Engineer: The target is a DUF3060 domain-containing protein from Sphingomonas, possibly just one domain of it: MRDVRKLTLMILAPIAAGWAIPAQAQTEFSGAGETSEIHCDGGSVQVEGADNTLVIHGPCKSLSVAGASNRITIALDAQSAIRVEGADNEIRWSAPGKARPKLSVTGAGNRVSRQP

The starting antibody Fv, numbered sequentially along each chain, is: VH: QVQLQHSGGGLEQPGGSLRISCAASGFTVSDYAMSWVRQAPGKGLQWVSTINSSGDRIHYADSVRGRFTVSRDTSKNMVYLQMNSLRVEDTALYYCVKLQGRDRFWGQGTLVTVSS VL: DIQMTQSPATLSVSPGETVTLSCRASQSISRNLAWYRHKAGQAPMILVSGASTRASGAPARFSGSGYGTEFTLTITSLQSEDFAVYYCLQYFSAPDTFGQGTKVEVK

Structure prediction before any mutation:
Amino acid sequence: MRDVRKLTLMILAPIAAGWAIPAQAQTEFSGAGETSEIHCDGGSVQVEGADNTLVIHGPCKSLSVAGASNRITIALDAQSAIRVEGADNEIRWSAPGKARPKLSVTGAGNRVSRQP
Amino acid sequence: QVQLQHSGGGLEQPGGSLRISCAASGFTVSDYAMSWVRQAPGKGLQWVSTINSSGDRIHYADSVRGRFTVSRDTSKNMVYLQMNSLRVEDTALYYCVKLQGRDRFWGQGTLVTVSS
Amino acid sequence: DIQMTQSPATLSVSPGETVTLSCRASQSISRNLAWYRHKAGQAPMILVSGASTRASGAPARFSGSGYGTEFTLTITSLQSEDFAVYYCLQYFSAPDTFGQGTKVEVK
């Protein structure tokens, strides 16, 4: 299993009076037939490529998938979103309590369902 | 350093069989998806087959499905392409390719010639 | 399988010119497209991935754009090493597939 390097996109504004702007974390994964575990740490995950198998440990604000036949398990934050562009992707999500992600799914054969 | 050393190319007659090999060094073949790509004389690059990192998802181009089999020997760090029922149009330089994220690492290729 | 179609098949140009190559996918592939330069006797060299992200080590004169089904590679100020064959590759869905290539040759 190959570790995924986290890409943190830092949007920095001048800090005044001791307030810190929280870093926005976006983990980017590109693969072709790879198996990996990813940690969101409160951020978002972008997945591209085909035939990947991913376990994404939460809490995650969002998941974006562009590709086909990926199998993804993800733990989401209470306020979250899933976006899918592709075919035959399988996404199993969990979230606190009764929370549900906002969904945007395009393409054929995608399955997005709550983990038992 | 990634190296992909090819062997096993040669001359065969139509209907014959040949196995070509790719010896990998600098990485473990079971950690990545591996592909075969070929180039017929005067033609473009054509994908042939891919075996994913776990080995449980294997894909073939339509033109070779049912005739070619990709496999690995992880103890020898080798990738193989078994080519059966060879046709004249299978004549090409065959490349072994390591797939890592968006990167592709190519060997030098081995020539397969199919003629009567 | 997703089919990739490149145009033109051949492009005759002079050194120093700017050219644009096209690649069309048979279905949407989002941004999952790479461009390669292939010179005879050498392994293909990746130039662009993610449709518009220049690969590490690729010269700055290469740029890509596109989304969905239509993609372009632009080469500004052609150099002698750029007279070669160029391929697009989709990695959106297995199997990965290449376009048939665009040959860029000296006029």
């Amino acid at each position: 299993m190959r570790d995924v390097r986290k890409l943190t996109l830092m949007i920095l504004a001048p800090i005044a009076a001791g307030w810190a702007i929280p870093a926005q974390a976006q983990t980017e994964f590109s693969g072709a037939g790879e198996t990996s575990e990813i940690h969101c740490d409160g951020g978002s995950v972008q997945v591209e490529g085909a035939d990947n198998t991913l376990v994404i440990h939460g809490p995650c604000k969002s998941l974006s998938v562009a590709g086909a036949s990926n199998r993804i398990t993800i733990a989401l934050d209470a306020q979250s979103a899933i976006r899918v562009e592709g075919a035959d992707n399988e996404i199993r999500w969990s979230a606190p309590g009764k929370a549900r992600p906002k969904l945007s799914v395009t393409g054929a054969g995608n399955r997005v369902s709550r983990q038992p | 350093q990634v190296q992909l050393q090819h062997s096993g190319g040669g001359l065969e007659q139509p209907g014959g069989s040949l196995r070509i090999s790719c010896a990998a060094s600098g990485f473990t073949v079971s950690d990545y998806a591996m592909s075969w790509v070929r180039q017929a004389p005067g033609k473009g690059l054509q994908w042939v087959s891919t075996i994913n990192s776990s080995g449980d998802r294997i894909h073939y181009a339509d033109s070779v499905r049912g005739r070619f089999t990709v496999s690995r020997d992880t103890s020898k760090n080798m990738v193989y392409l078994q080519m059966n029922s060879l046709r004249v149009e299978d004549t090409a330089l065959y490349y072994c390719v390591k797939l890592q994220g968006r990167d592709r690492f190519w060997g030098q290729g081995t020539l397969v010639t199919v003629s009567s | 399988d997703i089919q990739m179609t490149q145009s033109p098949a051949t492009l005759s140009v002079s050194p120093g010119e700017t050219v644009t190559l096209s690649c069309r996918a048979s279905q949407s592939i989002s941004r999952n497209l790479a461009w390669y330069r292939h010179k005879a006797g050498q392994a293909p060299m990746i130039l662009v991935s993610g449709a518009s992200t220049r690969a590490s080590g690729a010269p700055a004169r290469f740029s890509g754009s596109g989304y969905g089904t239509e993609f372009t590679l632009t080469i500004t100020s052609l150099q002698s090493e750029d007279f070669a064959v160029y391929y697009c590759l989709q990695y959106f869905s297995a199997p990965d597939t290449f376009g048939q290539g665009t040959k860029v040759e000296v006029k």

Analyst: All the structures and binding effects we discuss are computed predictions, not measurements.

Engineer: Take heavy Y32W, in CDR-H1, where the tyrosine only grazes target R2. What happens?

Analyst: It ranks far worse, with no reliable pose for the complex. The larger ring may not fit, but such a faint contact doesn't explain the drop.

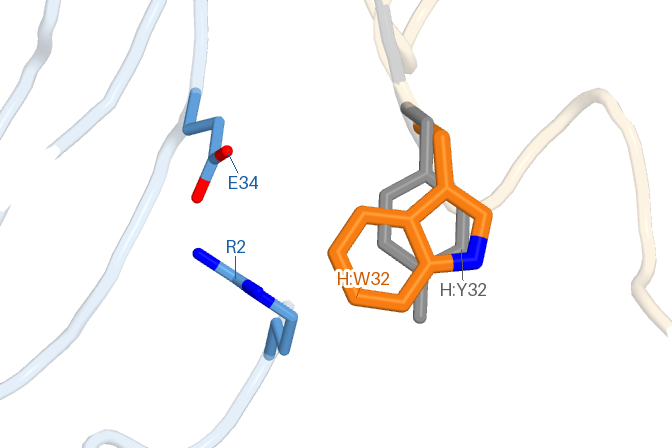
Heavy Y32W overlaid on the earlier pose near target R2 and E34, with the old side chain gray, the new one orange and target residues blue. Only one of the repeated predictions is pictured each time, with dashes for its possible hydrogen bonds; the text goes by what most predictions agree on, which may be fewer bonds.

Engineer: Heavy R102, in CDR-H3, forms a salt bridge with target E48. What about R102I?

Analyst: Computed binding falls sharply, and the antibody cannot be placed with confidence. Isoleucine has no charge to offer the glutamate, which suggests the bridge is an anchor.

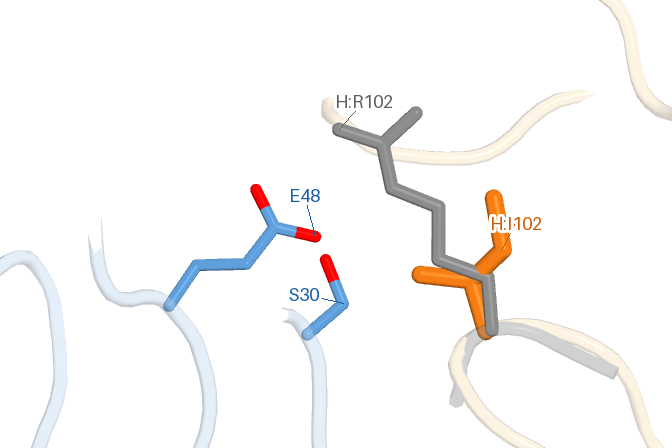
Heavy R102I overlaid on the earlier pose, with target S30 and E48.

Engineer: And light A94L? That CDR-L3 alanine just brushes target A50 and D51.

Analyst: The variant ranks better and becomes the working design. Leucine rests against both loop residues, and heavy Q100 picks up contact with target D3. The longer nonpolar side chain probably fills space that alanine leaves open.

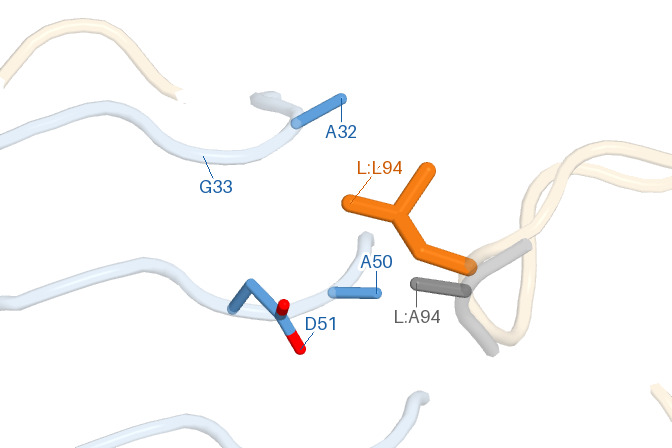
Light A94L, with target A32, G33, A50 and D51.

Engineer: What does heavy S53H + heavy R102D + light N32V replace, and how does it fare?

Analyst: Heavy S53, in CDR-H2, hydrogen-bonds to the backbone of target G33. Heavy R102 bridges to target E48 while lying near target R5, and light N32, in CDR-L1, hydrogen-bonds to the backbone of target A66. The combination ranks far worse and yields no dependable pose. Aspartate facing E48 is a plausible source of repulsion, though the swaps can't be judged separately.

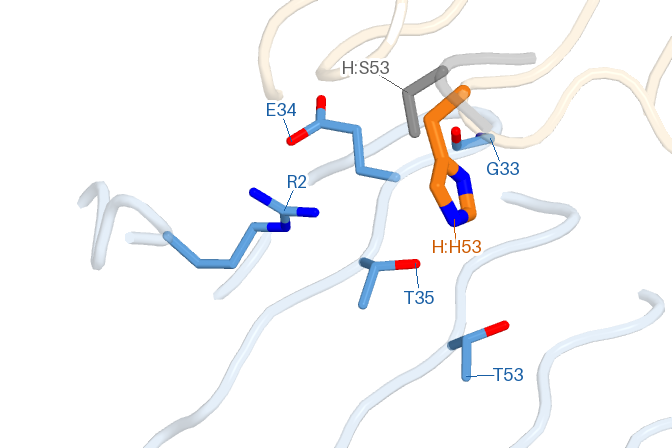
Heavy S53H, with target R2, G33, E34, T35 and T53.

Engineer: How about heavy D31E + light Y91H + light F92M?

Analyst: Heavy D31, in CDR-H1, skims target M1 and R2. In CDR-L3, light Y91 touches and hydrogen-bonds to target E48, while light F92 covers target A66, G67, E85 and G86 and shares a backbone hydrogen bond with A68.

Computed binding goes down. Heavy E31 has no lasting contact, and light H91 only grazes target G49 and A50. Light M92 keeps the backbone bond but lets go of E85 and G86. Heavy R102 gains a hydrogen bond to target S30, while heavy Q100 leaves target D3. Reduced aromatic coverage may be the cost, but no swap is isolated.

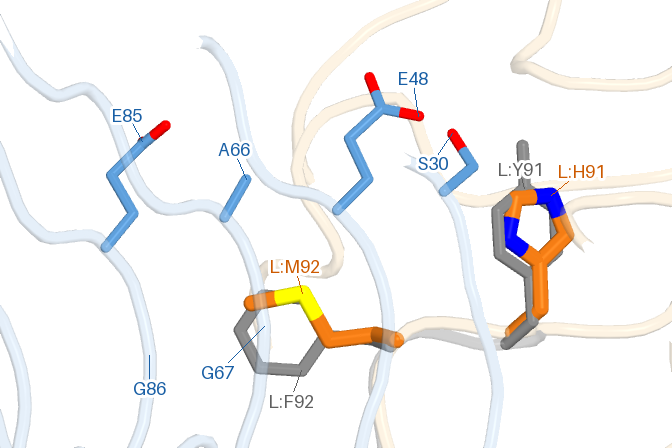
Light F92M and light Y91H, with target S30, E48, A66, G67, E85 and G86.

Engineer: Heavy S53 holds the backbone of target G33 through both its backbone and its side chain. What does S53N do?

Analyst: The ranking is about level, so serine stays. Asparagine keeps only the backbone-to-backbone bond. Heavy Q100 also loses target D3, and a salt bridge from light R31 to target E48 drops out. The serine hydroxyl appears dispensable.

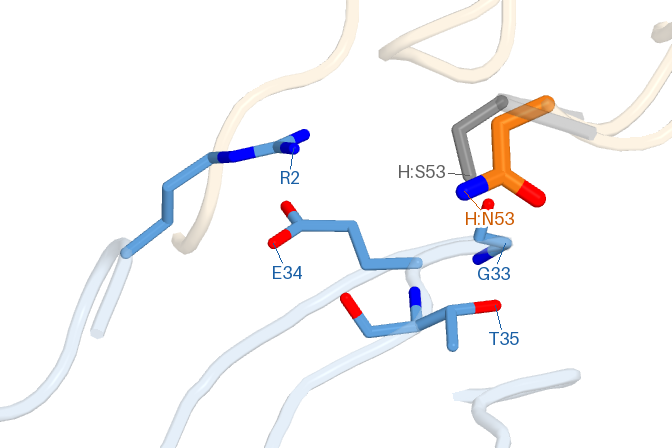
Heavy S53N, with target R2, G33, E34 and T35.

Engineer: Consider heavy H59D + heavy G101L + light Y91P. Heavy H59 in CDR-H2 hydrogen-bonds to target D51, the backbone of heavy G101 in CDR-H3 to target E34, and light Y91 to target E48.

Analyst: That ranks far worse, with no convincing placement on the target. Aspartate could repel D51, leucine could crowd the glycine's position, and proline could distort CDR-L3. Any or all may contribute.

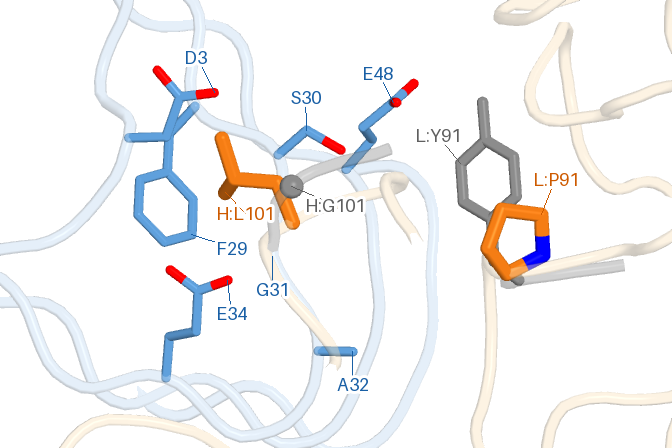
Heavy G101L and light Y91P overlaid on the earlier pose, with target residues including G31, A32, E34 and E48.

Engineer: What about heavy R102L, at the arginine that pairs with target E48 and sits near the like-charged target R5?

Analyst: Computed binding drops steeply, and the pose is uncertain. Leucine fails as isoleucine does, so any relief from repelling R5 seems small beside losing the salt bridge.

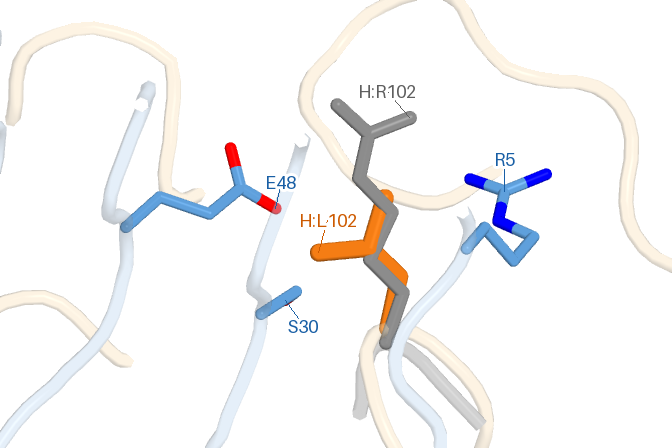
Heavy R102L overlaid on the earlier pose, with target R5, S30 and E48.

Engineer: Light F92Y adds a hydroxyl to the ring lying over target A66, G67, E85 and G86. How does it rank?

Analyst: Worse. Tyrosine keeps the backbone bond to target A68 and adds a hydrogen bond to the G86 backbone, but loses contact with E85. Accommodating the hydroxyl may cost more in fit and lost hydration than the new bond repays.

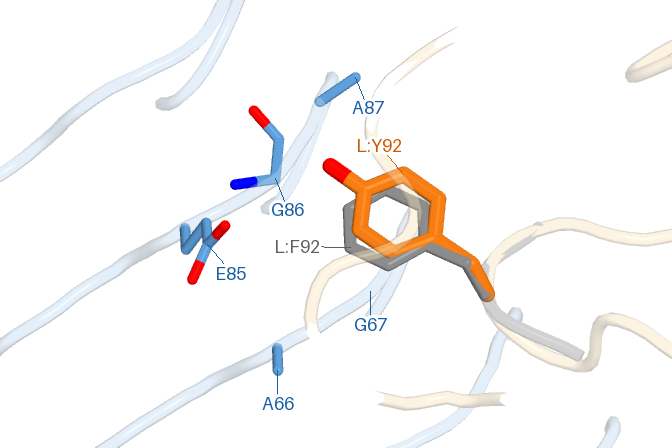
Light F92Y, with target A66, G67, E85, G86 and A87.

Engineer: And light N32L, where asparagine hydrogen-bonds to the backbone of target A66?

Analyst: Computed binding goes up, and this swap joins light A94L in the working design. Leucine lies against target E48 and A66, light S30 settles against target E85, and light F92 against target A68. Light R31 and Y91 both lose their hold on E48. Closer nonpolar packing on these strands apparently outweighs the lost polar interactions.

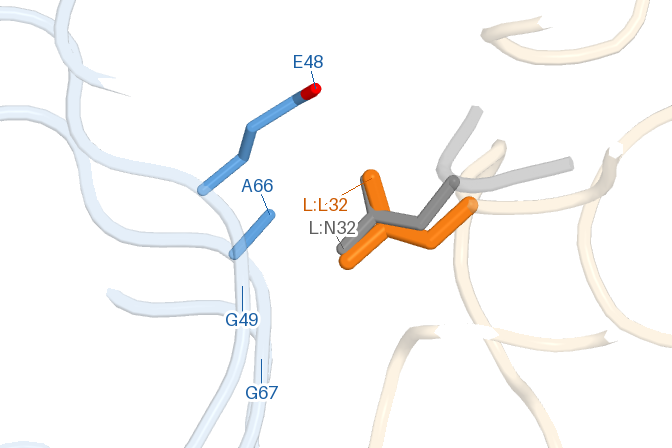
Light N32L, with target E48, G49, A66 and G67.

Engineer: Heavy D103, in CDR-H3, has no consistent contact with the target. What comes of D103W?

Analyst: Computed binding is essentially unchanged, and the swap isn't kept. Tryptophan doesn't engage the target either, which probably explains it. Elsewhere, gains and losses may cancel: heavy S53 moves its hydrogen bonds from target G33 to E34, heavy N52 bonds to the G33 backbone, and heavy L99 leaves target A32.

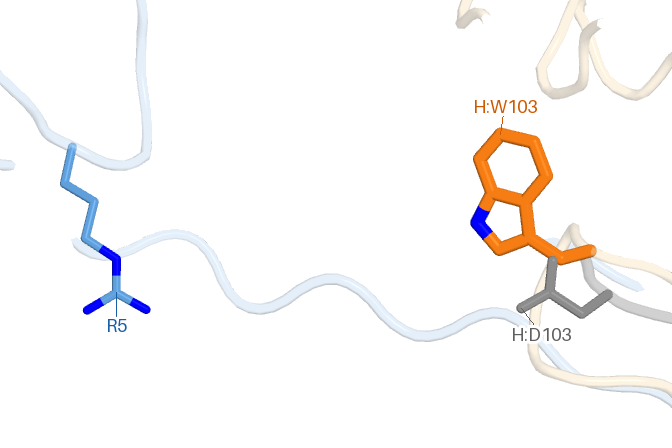
Heavy D103W, with target R5.

Engineer: What does heavy S53N do in this working design, where the serine hydrogen-bonds to target R2 as well as G33?

Analyst: It ranks about the same and is set aside. Asparagine retains the backbone bond to G33 and leans on target E34, but gives up serine's other bonds. Heavy R57 gains a bond to the backbone of target D51, light R31 regains target E48, and heavy L99 loses target A32. It looks like an even trade.

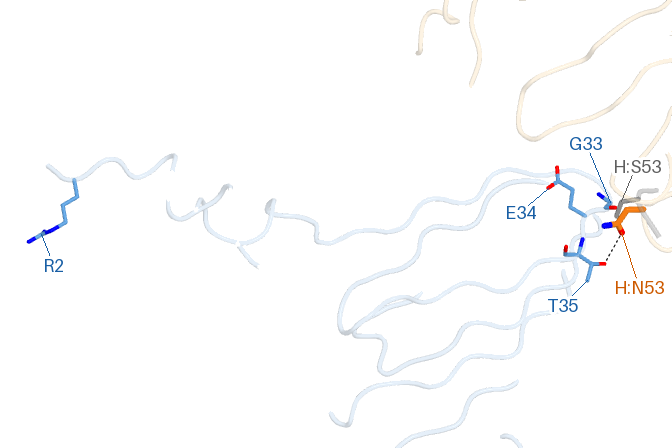
Heavy S53N, with target R2, G33, E34 and T35.

Engineer: How does heavy R102K fare, with lysine replacing the arginine that bridges to target E48?

Analyst: It ranks worse, though less severely than the nonpolar replacements. Lysine keeps the bridge and touches target S30, but sits near the positive target R5. Charge seems to preserve the pose, while arginine's longer reach and broad, flat tip probably suit the site better.

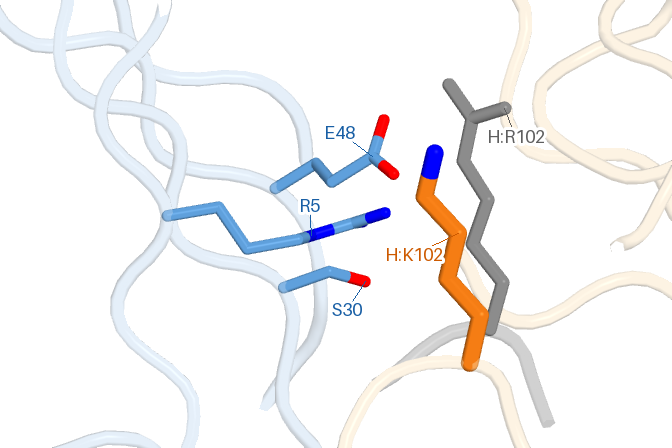
Heavy R102K, with target R5, S30 and E48.

Engineer: Heavy D31 now rests on target R2, with a salt bridge and a backbone hydrogen bond. What about D31P?

Analyst: There is little change in computed binding, so aspartate stays. Proline loses R2 and only brushes target E34, while light R31 bridges to target E48. The R2 contacts may be worth little, perhaps because that end of the target is mobile.

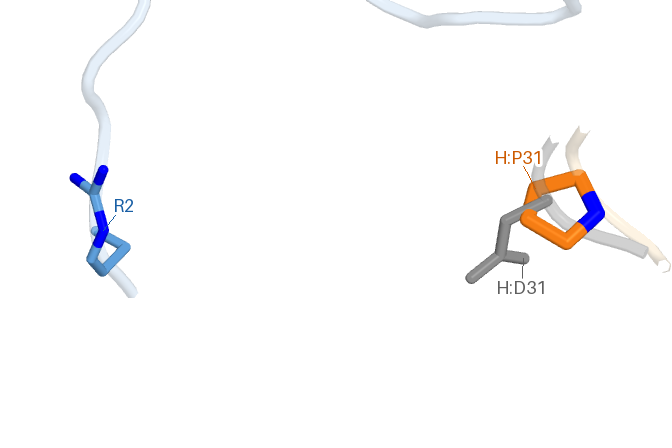
Heavy D31P, with target R2.

Engineer: And light F92I? The phenylalanine here covers target G67, A68 and G86, with its backbone bonded to A68.

Analyst: Computed binding goes far down, and the pose shifts. Isoleucine keeps the backbone bond but packs only against G67. Light Y67 gains a hydrogen bond to target R83, while heavy S53 and L99 lose target G33 and A32. Glycines leave a flat surface that a ring probably covers better than a branched side chain can.

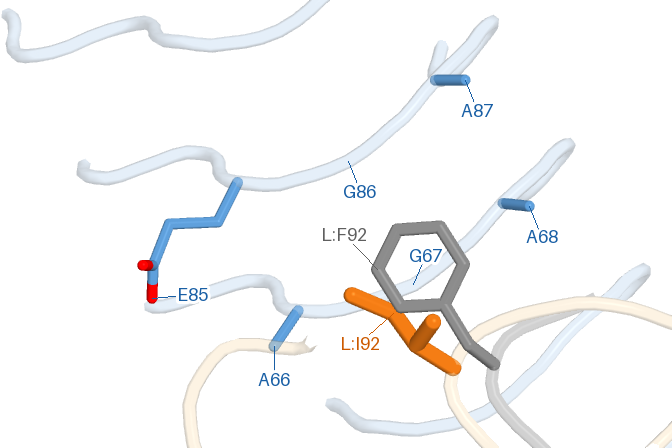
Light F92I, with target A66, G67, A68, E85, G86 and A87.

Engineer: Light S30, in CDR-L1, touches target E85 and hydrogen-bonds to it. What is the result of S30D?

Analyst: A far worse ranking. Aspartate contacts target A66 but brings its negative charge close to E85, and light Y67 in the framework stops packing against that glutamate. Replacing a hydrogen-bond donor with a repelling charge is the likely cause.

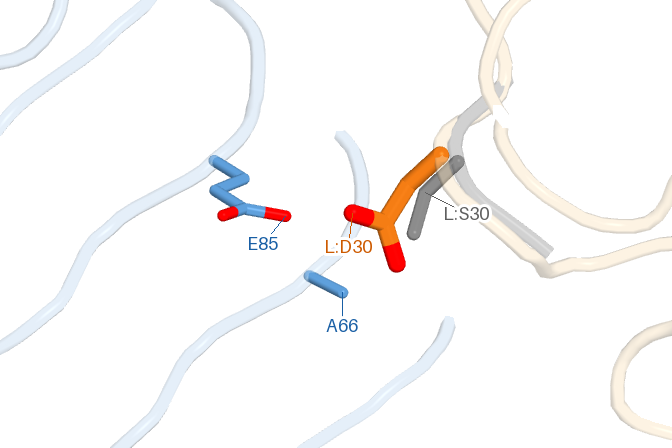
Light S30D, with target A66 and E85.

Engineer: Take heavy N52I + heavy S53T + heavy R104G. In CDR-H2, N52 lies against target G33 and S53 bonds to target G33 and R2. R104, in CDR-H3, just reaches target A32.

Analyst: The variant ranks far worse, and no trustworthy pose emerges. Adjacent branched side chains might disturb the fit around G33, or glycine might loosen CDR-H3. The predictions don't distinguish these explanations.

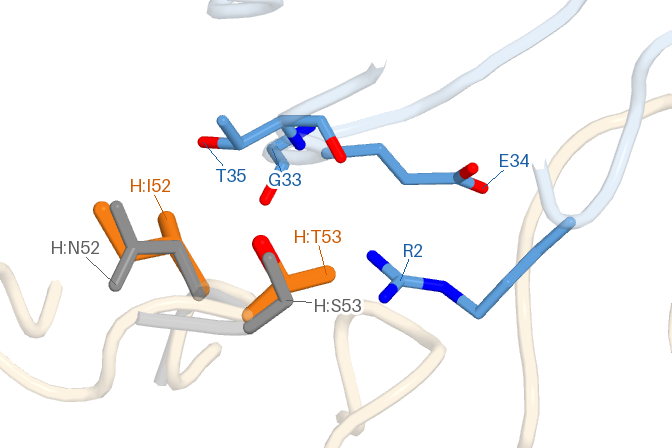
Heavy S53T and heavy N52I overlaid on the earlier pose, with target R2, G33, E34 and T35.

Engineer: What about heavy V29F + heavy S53N + heavy D103Y? The serine has those bonds to target G33 and R2, while V29 in CDR-H1 and D103 make no lasting target contact.

Analyst: Computed binding goes up, and all three enter the working design. Heavy N53 keeps the backbone bond to G33, touches target E34 and hydrogen-bonds to target T35. Heavy Y32 now packs against E34, heavy R57 bonds to the backbone of target D51, and light R31 bridges to target E48. Heavy F29 and Y103 have no steady target contact, but might help shape their loops. S53N alone makes little difference, and no single swap can be credited.

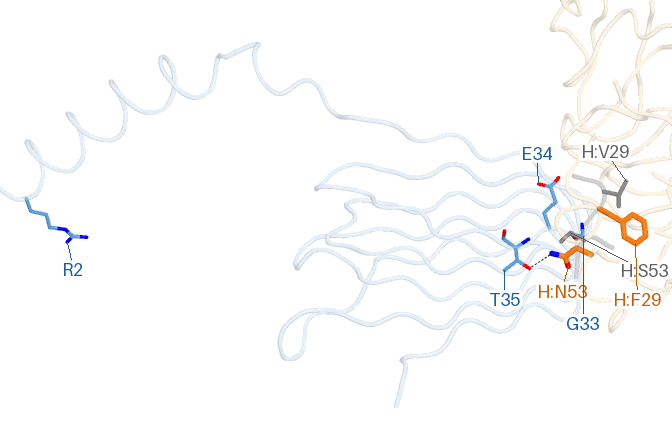
Heavy S53N and heavy V29F, with target R2, G33, E34 and T35.

Engineer: Which design is best overall?

Analyst: That one, carrying heavy V29F + heavy S53N + heavy D103Y + light N32L + light A94L. It ranks far better than the start, and its interface is predicted with confidence.

Its sequences are: VH: QVQLQHSGGGLEQPGGSLRISCAASGFTFSDYAMSWVRQAPGKGLQWVSTINNSGDRIHYADSVRGRFTVSRDTSKNMVYLQMNSLRVEDTALYYCVKLQGRYRFWGQGTLVTVSS VL: DIQMTQSPATLSVSPGETVTLSCRASQSISRLLAWYRHKAGQAPMILVSGASTRASGAPARFSGSGYGTEFTLTITSLQSEDFAVYYCLQYFSLPDTFGQGTKVEVK

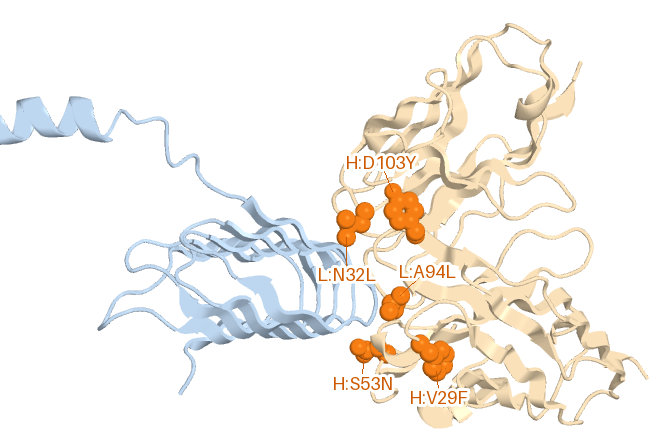
The whole final complex, with the target pale blue, the binder pale orange and side chains that differ from the start as orange spheres.

Engineer: So what does this target want from a binder?

Analyst: The predictions favor positive or hydrogen-bonding partners for its acidic residues, with close nonpolar packing beside them. Arginine is preferred at heavy 102, facing target E48, and serine at light 30, facing target E85. Phenylalanine at light 92 suits the flat patch around target G67 and G86. Leucines are favored at light 32, against target E48 and A66, and at light 94, against target A50 and D51.

Heavy 53 holds target G33 through its backbone and accepts serine or asparagine. Heavy H59 and G101 bond to target D51 and E34, though neither is changed alone. Heavy 31 and 103 appear more tolerant.

The predictions argue against acidic side chains facing the target's glutamates, nonpolar replacements for heavy R102, tryptophan at heavy 32, and tyrosine or isoleucine at light 92. An extra hydrogen bond is not enough to favor a swap if the packing around it suffers.